The starting design was a 93-residue helical minibinder that lay with its second and third helices against the target, a YCII-related domain-containing protein from Actinomycetota. All structures and binding effects described here were computed, and none was measured in a laboratory.

Target sequence: MAKYVLLYQGGSVPQTPEEGKKVTDAWMAWFGAAGDAILDPGNAFGAESAEGADIPPSRVNGYTIVKADSSDQVEGLLKGHPHLSAGGRIEIHETVDM

Starting design: HEETSEEKFKRNQKRFKKKKAGFRKRVKKKVENIDSDDEEKLSKAAEKFMKIADSIFQFLAKTMYDILDPDEFDEIIEEILESLEESLDRYLE

This is the structural model for those sequences.
Amino acid sequence: MAKYVLLYQGGSVPQTPEEGKKVTDAWMAWFGAAGDAILDPGNAFGAESAEGADIPPSRVNGYTIVKADSSDQVEGLLKGHPHLSAGGRIEIHETVDM
Amino acid sequence: HEETSEEKFKRNQKRFKKKKAGFRKRVKKKVENIDSDDEEKLSKAAEKFMKIADSIFQFLAKTMYDILDPDEFDEIIEEILESLEESLDRYLE
Repeated sequence: MAKYVLLYQGGSVPQTPEEGKKVTDAWMAWFGAAGDAILDPGNAFGAESAEGADIPPSRVNGYTIVKADSSDQVEGLLKGHPHLSAGGRIEIHETVDM
Repeated sequence: HEETSEEKFKRNQKRFKKKKAGFRKRVKKKVENIDSDDEEKLSKAAEKFMKIADSIFQFLAKTMYDILDPDEFDEIIEEILESLEESLDRYLE
């Protein structure tokens, strides 16, 4: 069992109140289906800034942290994920236990 | 005077915090006379559900501030909190 950080990139935004409700319902359904695998539902990010070397911005707009036995299990959890349905990208990062 | 995006965010944030406070009060009433083990489980679930509500609020506030009027925003948030409260009630069954 390891922690996986999901980093959200891109994704279209809803254009009508009806689309907004549908996206919200999809997120609620996903959180419910993922259940106890959700360690931290996450947040949207605000402004991005950086210190140090001049490398391209990450352009990550939010995150979620889940637990799973494998990356394959994480990929299974992401089937039908609302951010993917919005045309977005999800980076999956396994944390290393210390 | 038309509201700026920052003013809309702060208005919606205040409304959301008020609804969360109401949700917290209702959770406290649900745990009032139950066993400590069940209280711990319900409290942990409520904290996770509060974080889910926070996440969805941030998404709505960031992406929908020009599209949702305050009543529409409130309606979506109320539906989310009601759904989460129903999920907590199932822990008691």

Along the binder's second helix, K48, S55 and K62 hydrogen-bonded to the backbone of a target loop at I38, G42 and F45, while binder K51 and I52 rested on that loop's P41. Binder F59, T63, M64, I67 and L68 met the target between V13 and V23. The third helix followed a target helix from P17 to M28, with a salt bridge between binder E79 and target K21. Each variant was made from the best design so far, called the parent.

The first variant swapped K to V at position 48. Put simply, the binder was predicted to stick less tightly, and the swap was dropped. The lysine had hydrogen-bonded to the backbone of target I38, whereas the short valine only grazed target I38 and P41. It probably offered too little packing to replace that bond.

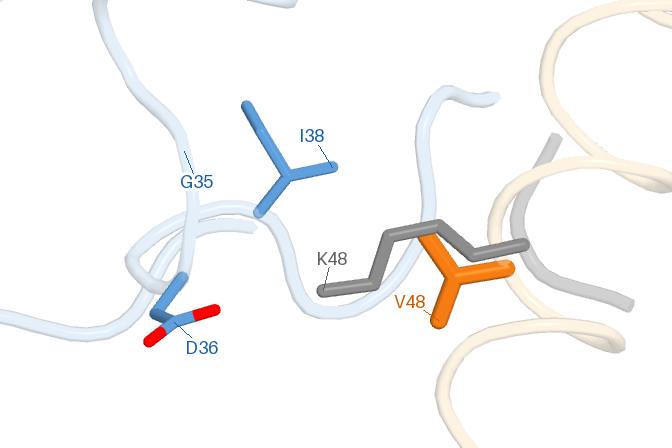
K to V at position 48 near target G35, D36 and I38, with the old side chain gray, the new one orange and target residues blue. Throughout, dashed lines are the polar contacts of just the one model drawn; some don't hold up in repeat predictions, and the text doesn't count them.

As a result of swapping I to M at position 56, predicted affinity was gained, and this variant became the parent. Isoleucine had scarcely reached target T24 and M28, but methionine packed against both and against W27. Its longer, flexible chain seemed to fill space along the target helix that the branched residue had left open.

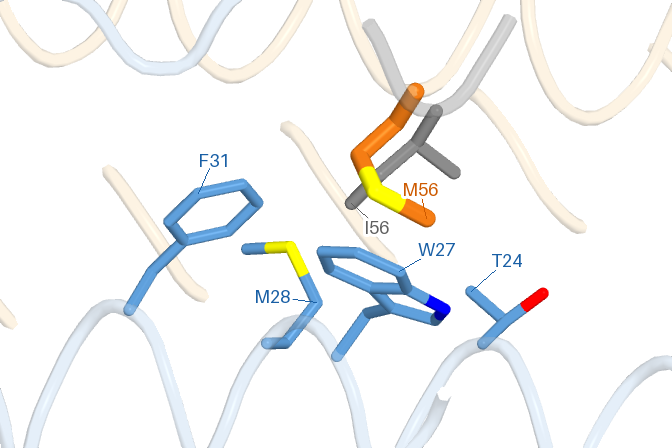
I to M at position 56, with target T24, W27, M28 and F31.

When S to T at position 55, F to M at 59 and K to V at 62 were introduced, the model showed much looser binding, so the parent stayed. Binder T55 added packing, but M59 left target V23 and W27 for Y8, A44, G62 and Y63, and binder V62 lost the hydrogen bond to the backbone of target F45. The binder also shifted, and this variant alone could not separate the three effects.

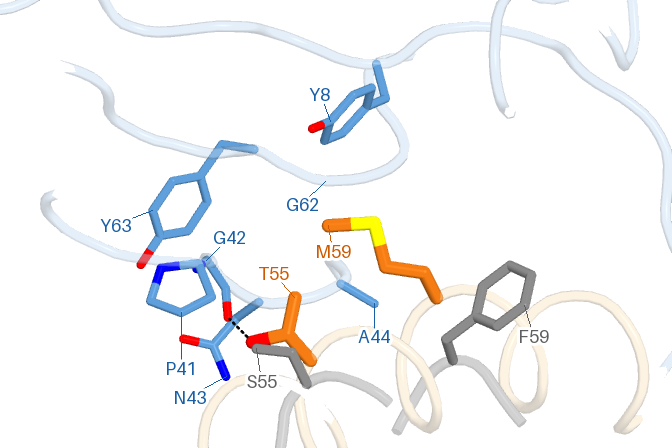
F to M at position 59 and S to T at 55, with target Y8, P41, G42, A44 and Y63.

The variant with K to A at position 29, E to N at 47 and S to T at 55 was a keeper, predicted to bind better, and all three swaps entered the parent. Threonine preserved serine's hydrogen bond to the backbone of target G42 and, with its extra methyl group, also packed against target P41 and G42. That was the likeliest source of the gain, though it was not isolated. Positions 29 and 47 made no lasting contact before or after.

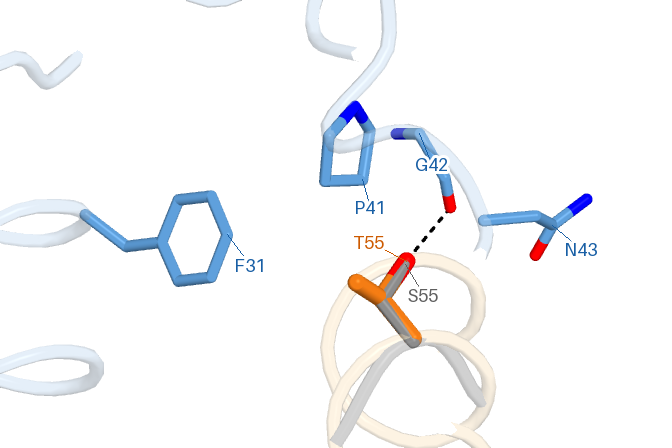
S to T at position 55, with target F31, P41, G42 and N43.

Next came E to F at position 72 and E to Q at 79, which in short made the modelled binder stick far less tightly. Both were discarded. Binder F72 still lay on target P17, while Q79 exchanged the salt bridge to target K21 for packing there and a hydrogen bond to target D25. Losing the charge pair may have mattered, as may the departure of binder L68 from target P17.

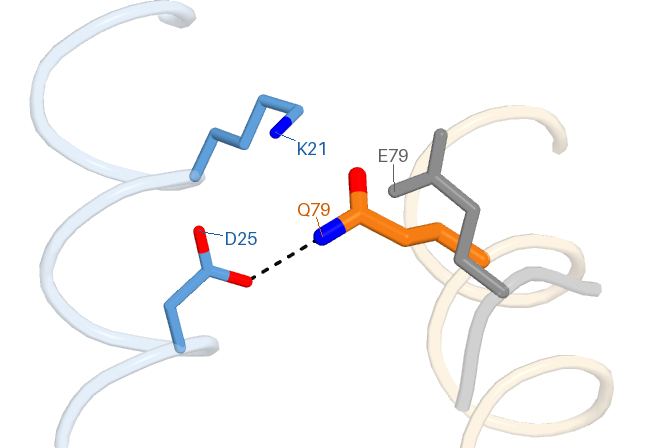
E to Q at position 79, with target K21 and D25.

As a result of K to E at position 48 and Q to R at 58, much predicted affinity was lost, and the parent stood. Binder K48 had by now only brushed target G35, D36 and I38, and glutamate held no contact at all. Binder R58 turned a faint contact with target N43 into a hydrogen bond, but the pose moved. Repulsion between the new glutamate and target D36 was a plausible contributor.

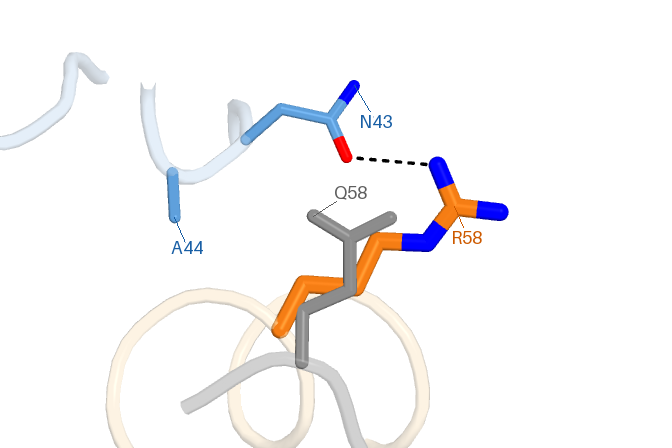
Q to R at position 58, with target N43 and A44.

Introducing I to L at position 67, L to M at 68 and S to F at 83 gave looser computed binding, and none was kept. The first two retained their partners along target P14 to P17, and F83 packed against target M28, which serine had hardly reached. Elsewhere, binder I52, F59 and E72 lost contact with target M28, V23 and P17, respectively, suggesting that the new shapes disturbed the surrounding fit.

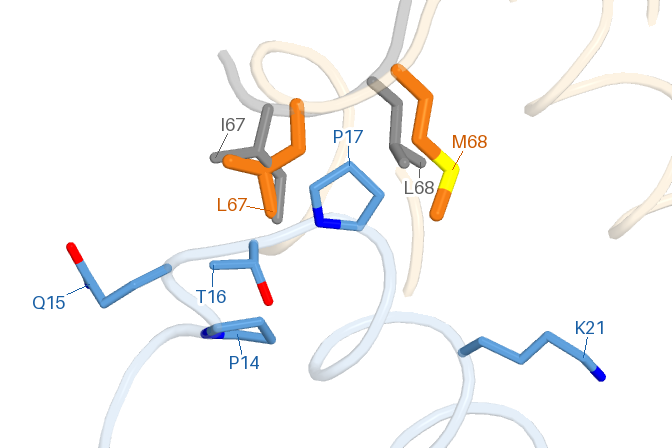
I to L at position 67 and L to M at 68, with target P14, Q15, T16 and P17.

The variant with K to F at position 51, T to I at 55 and Q to I at 58 was one to drop, predicted to bind far worse. It could not be placed reliably on the target, so its contacts were unknown. Isoleucine lacks the hydroxyl with which binder T55 had bonded to target G42, and three nonpolar replacements probably suited this partly polar loop poorly.

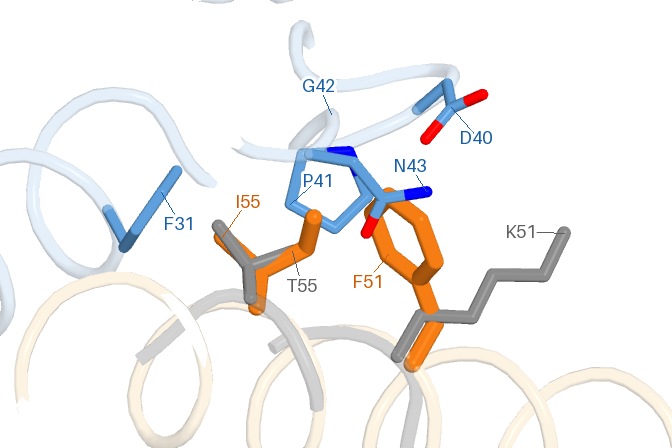
K to F at position 51 and T to I at 55, laid onto the parent's pose beside target D40, P41, G42 and N43.

Put simply, Q to N at position 58 with F to M at 59 made the predicted grip much weaker, and the pair was rejected. Binder N58 gained a hydrogen bond to target N43. Binder M59 kept target W27 but left V23 for Y8, N43 and A44. Both variants carrying this methionine shifted and fared badly, which suggested that the phenylalanine ring helped seat the helix.

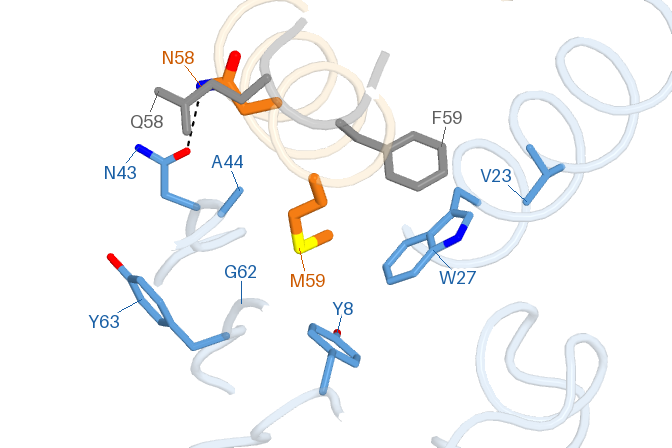
F to M at position 59 and Q to N at 58, with target Y8, V23, W27, N43 and A44.

With K to Y at both positions 48 and 51, computed affinity fell steeply, and the parent was retained. No trustworthy arrangement of the complex emerged. The lysines had lain near target D36 and D40, with binder K51 against target P41, so the tyrosines may have removed useful positive charge or crowded the loop.

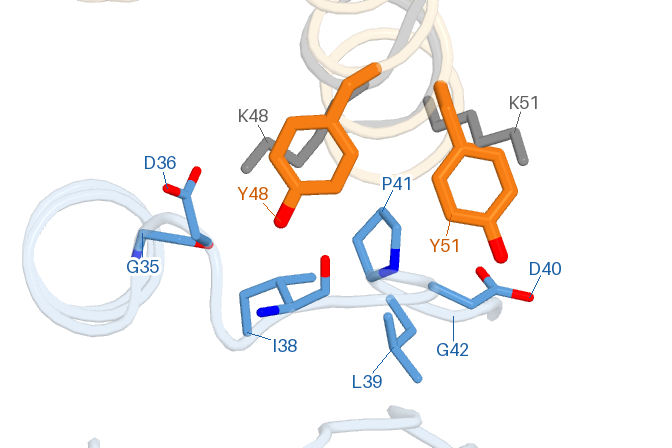
K to Y at positions 48 and 51, laid onto the parent's pose beside target D36, I38, D40 and P41.

When K to R at position 48, I to F at 67 and I to K at 80 were introduced, predicted binding became far looser, and all were set aside. Binder R48 and K80 formed new salt bridges to target D36 and D25, respectively. However, K80 lost isoleucine's contact with target T24, binder F67 left target P14, Q15 and T16 for P17, and binder T55 no longer packed against the loop. The charge pairs apparently could not repay the lost packing.

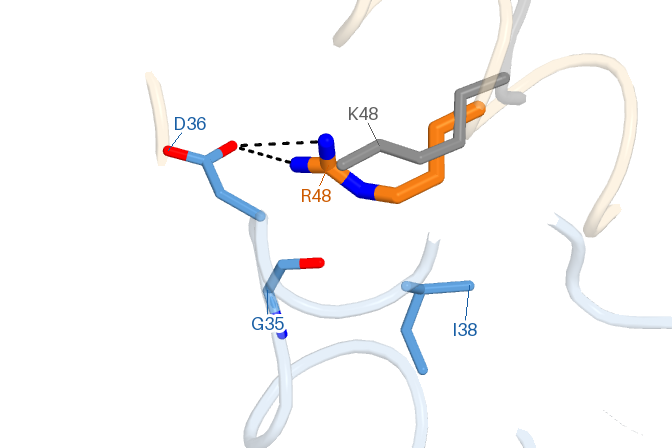
K to R at position 48, with target G35, D36 and I38.

The variant with K to L at position 48 brought no predicted gain or loss, so lysine stayed. Leucine settled against target I38 and P41, where lysine had made only light contact with the loop. Reaching further than valine, it may have packed well enough to offset the missing amino group.

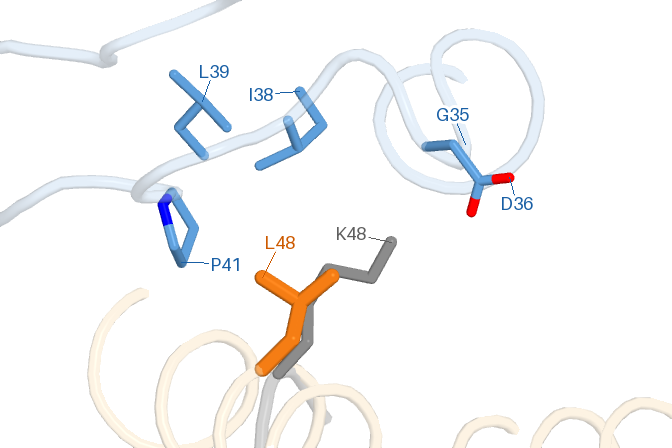
K to L at position 48, with target D36, I38 and P41.

In plain terms, M to Y at position 56 with L to I at 68 made the binder stick much less tightly in the model, and neither was adopted. Its position on the target was too uncertain to interpret. Binder M56 had fitted among target T24, W27, M28 and F31, where a rigid tyrosine was perhaps too large, although the swap beside target P17 could also have contributed.

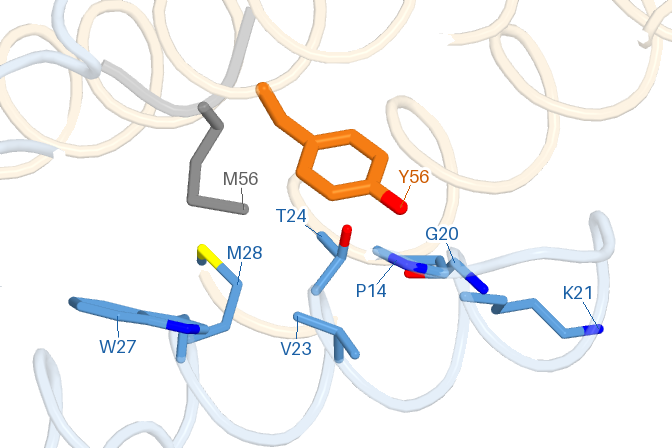
M to Y at position 56, with target V23, T24, W27 and M28.

After S to K at position 43, predicted affinity was essentially neither gained nor lost, and the parent was unchanged. Neither side chain held a contact with the target, consistent with a position outside the interface.

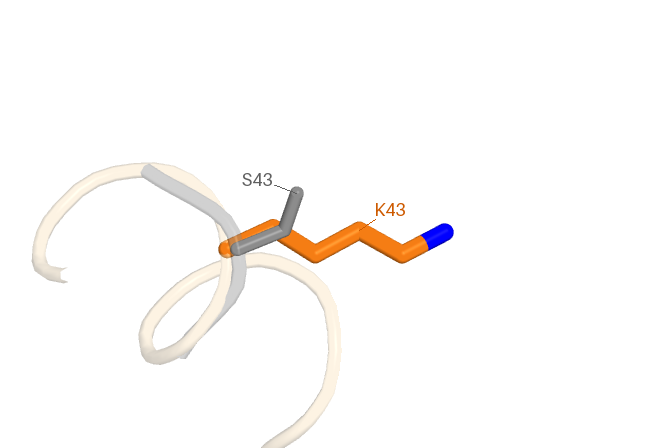
S to K at binder position 43, with no target residue near enough to be drawn.

Introducing I to K at position 52, E to Q at 72 and I to E at 80 led to much looser modelled binding, and the variant was abandoned. It had no dependable pose. In the parent, the two isoleucines had together covered target T24, M28, F31 and P41, and placing charges on that largely nonpolar surface was probably costly.

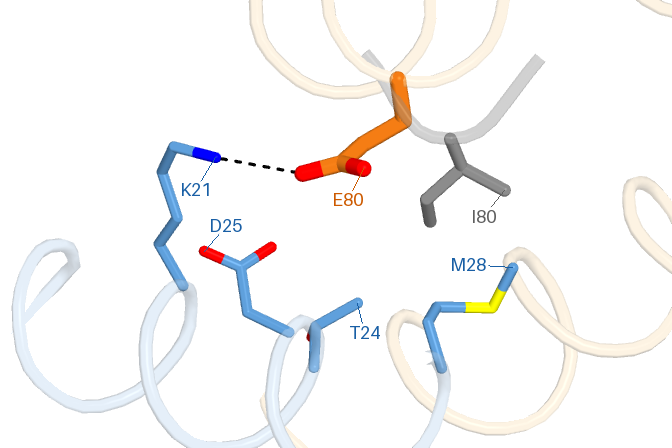
I to E at position 80, with target K21, T24, D25 and M28.

The variant with L to I at position 60 and S to N at 83 was predicted to bind better and became the parent. Position 60 only skimmed target T24 in either form, whereas asparagine packed against target M28 more fully than serine had. A modest extension may have suited this spot, but the swaps were not separated, and phenylalanine had reached the same residue in a variant that fared worse.

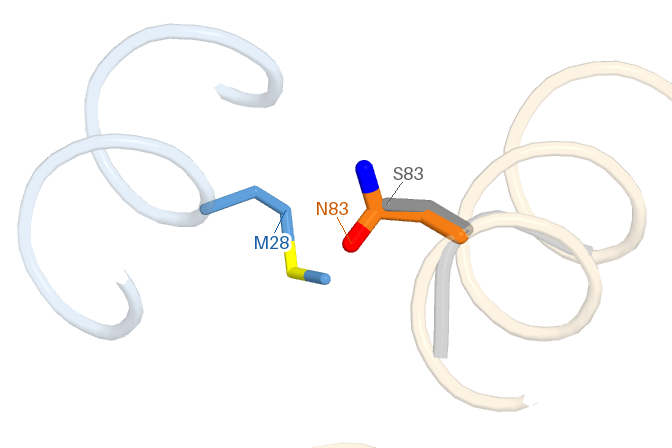
S to N at position 83, with target M28.

Simply stated, K to T at position 51 with E to A at 72 left a binder expected to hold far less tightly, and both were dropped. No reliable pose was available to explain the loss. The longer side chains had rested on target P41 and P17, respectively, so shortening them may have loosened both ends of the interface.

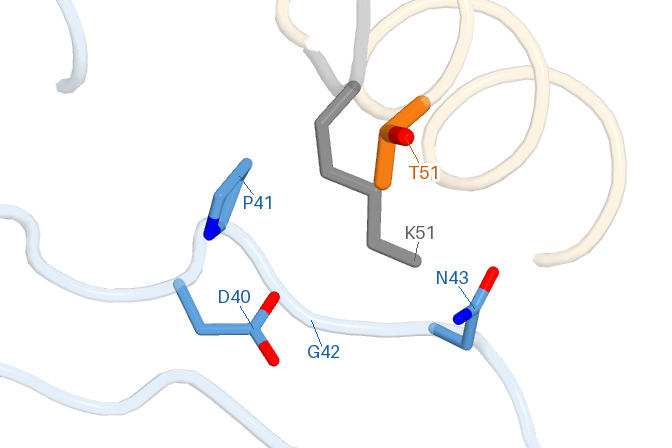
K to T at position 51, with target D40, P41, G42 and N43.

As a result of I to M at position 52 and A to Q at 61, predicted affinity rose, and both swaps were kept. Methionine retained target F31 and P41 and exchanged M28 for I38, while position 61 stayed clear of the target. Binder K48 gained packing against target P41, and binder Q58 a hydrogen bond to target N43. The flexible methionine may have let the helix settle against the loop, though it was never tested alone.

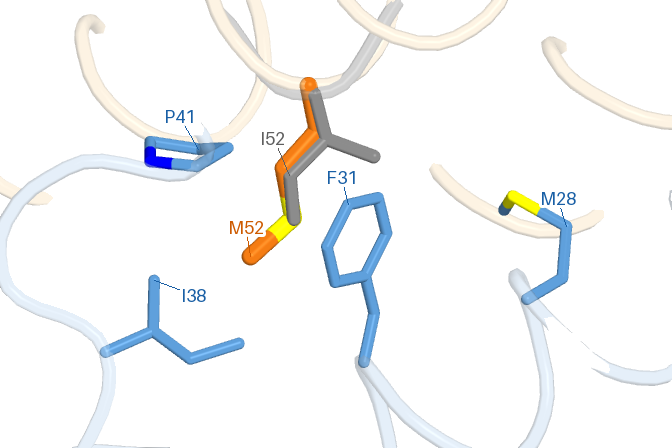
I to M at position 52, with target M28, F31, I38 and P41.

This last variant was the best overall and was predicted to bind far better than the starting design, with a confidently modelled interface. It carried A29, N47, M52, T55, M56, I60, Q61 and N83.

Final design: HEETSEEKFKRNQKRFKKKKAGFRKRVKAKVENIDSDDEEKLSKAANKFMKMADTMFQFIQKTMYDILDPDEFDEIIEEILENLEESLDRYLE

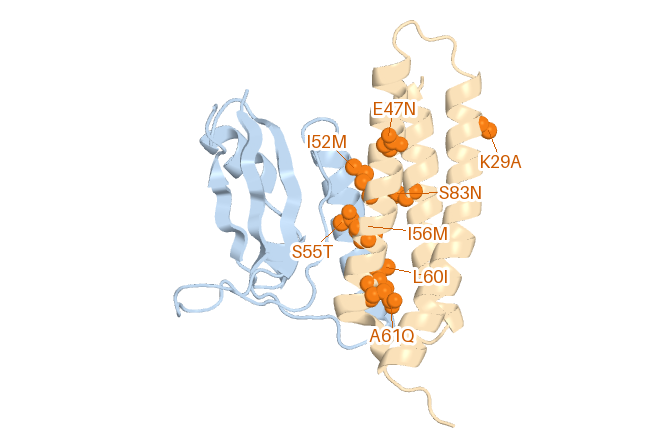
The final complex, with the target pale blue, the binder pale orange and side chains that differ from the start as orange spheres.

Taken together, the predictions favored a nonpolar core, with flexible methionines at binder positions 52 and 56 around target F31, phenylalanine at 59 against target V23 and W27, and aliphatic residues at 76, 80 and 84 along the target helix. Binder M64, I67 and L68 covered the stretch around target P14 and P17. Along the target loop from I38 to F45, they favored side chains able to hydrogen-bond, namely threonine at 55, glutamine at 58 and lysines at 48, 51 and 62, although leucine served about as well at 48. Binder K51 and E79 supplied charge partners for target D40 and K21. Mostly on the evidence of combined swaps, the predictions argued against charges at 52 or 80, aromatic rings at 51, 56 or 67, methionine at 59, a short or acidic residue at 48, and removal of the charges at 51, 62, 72 or 79.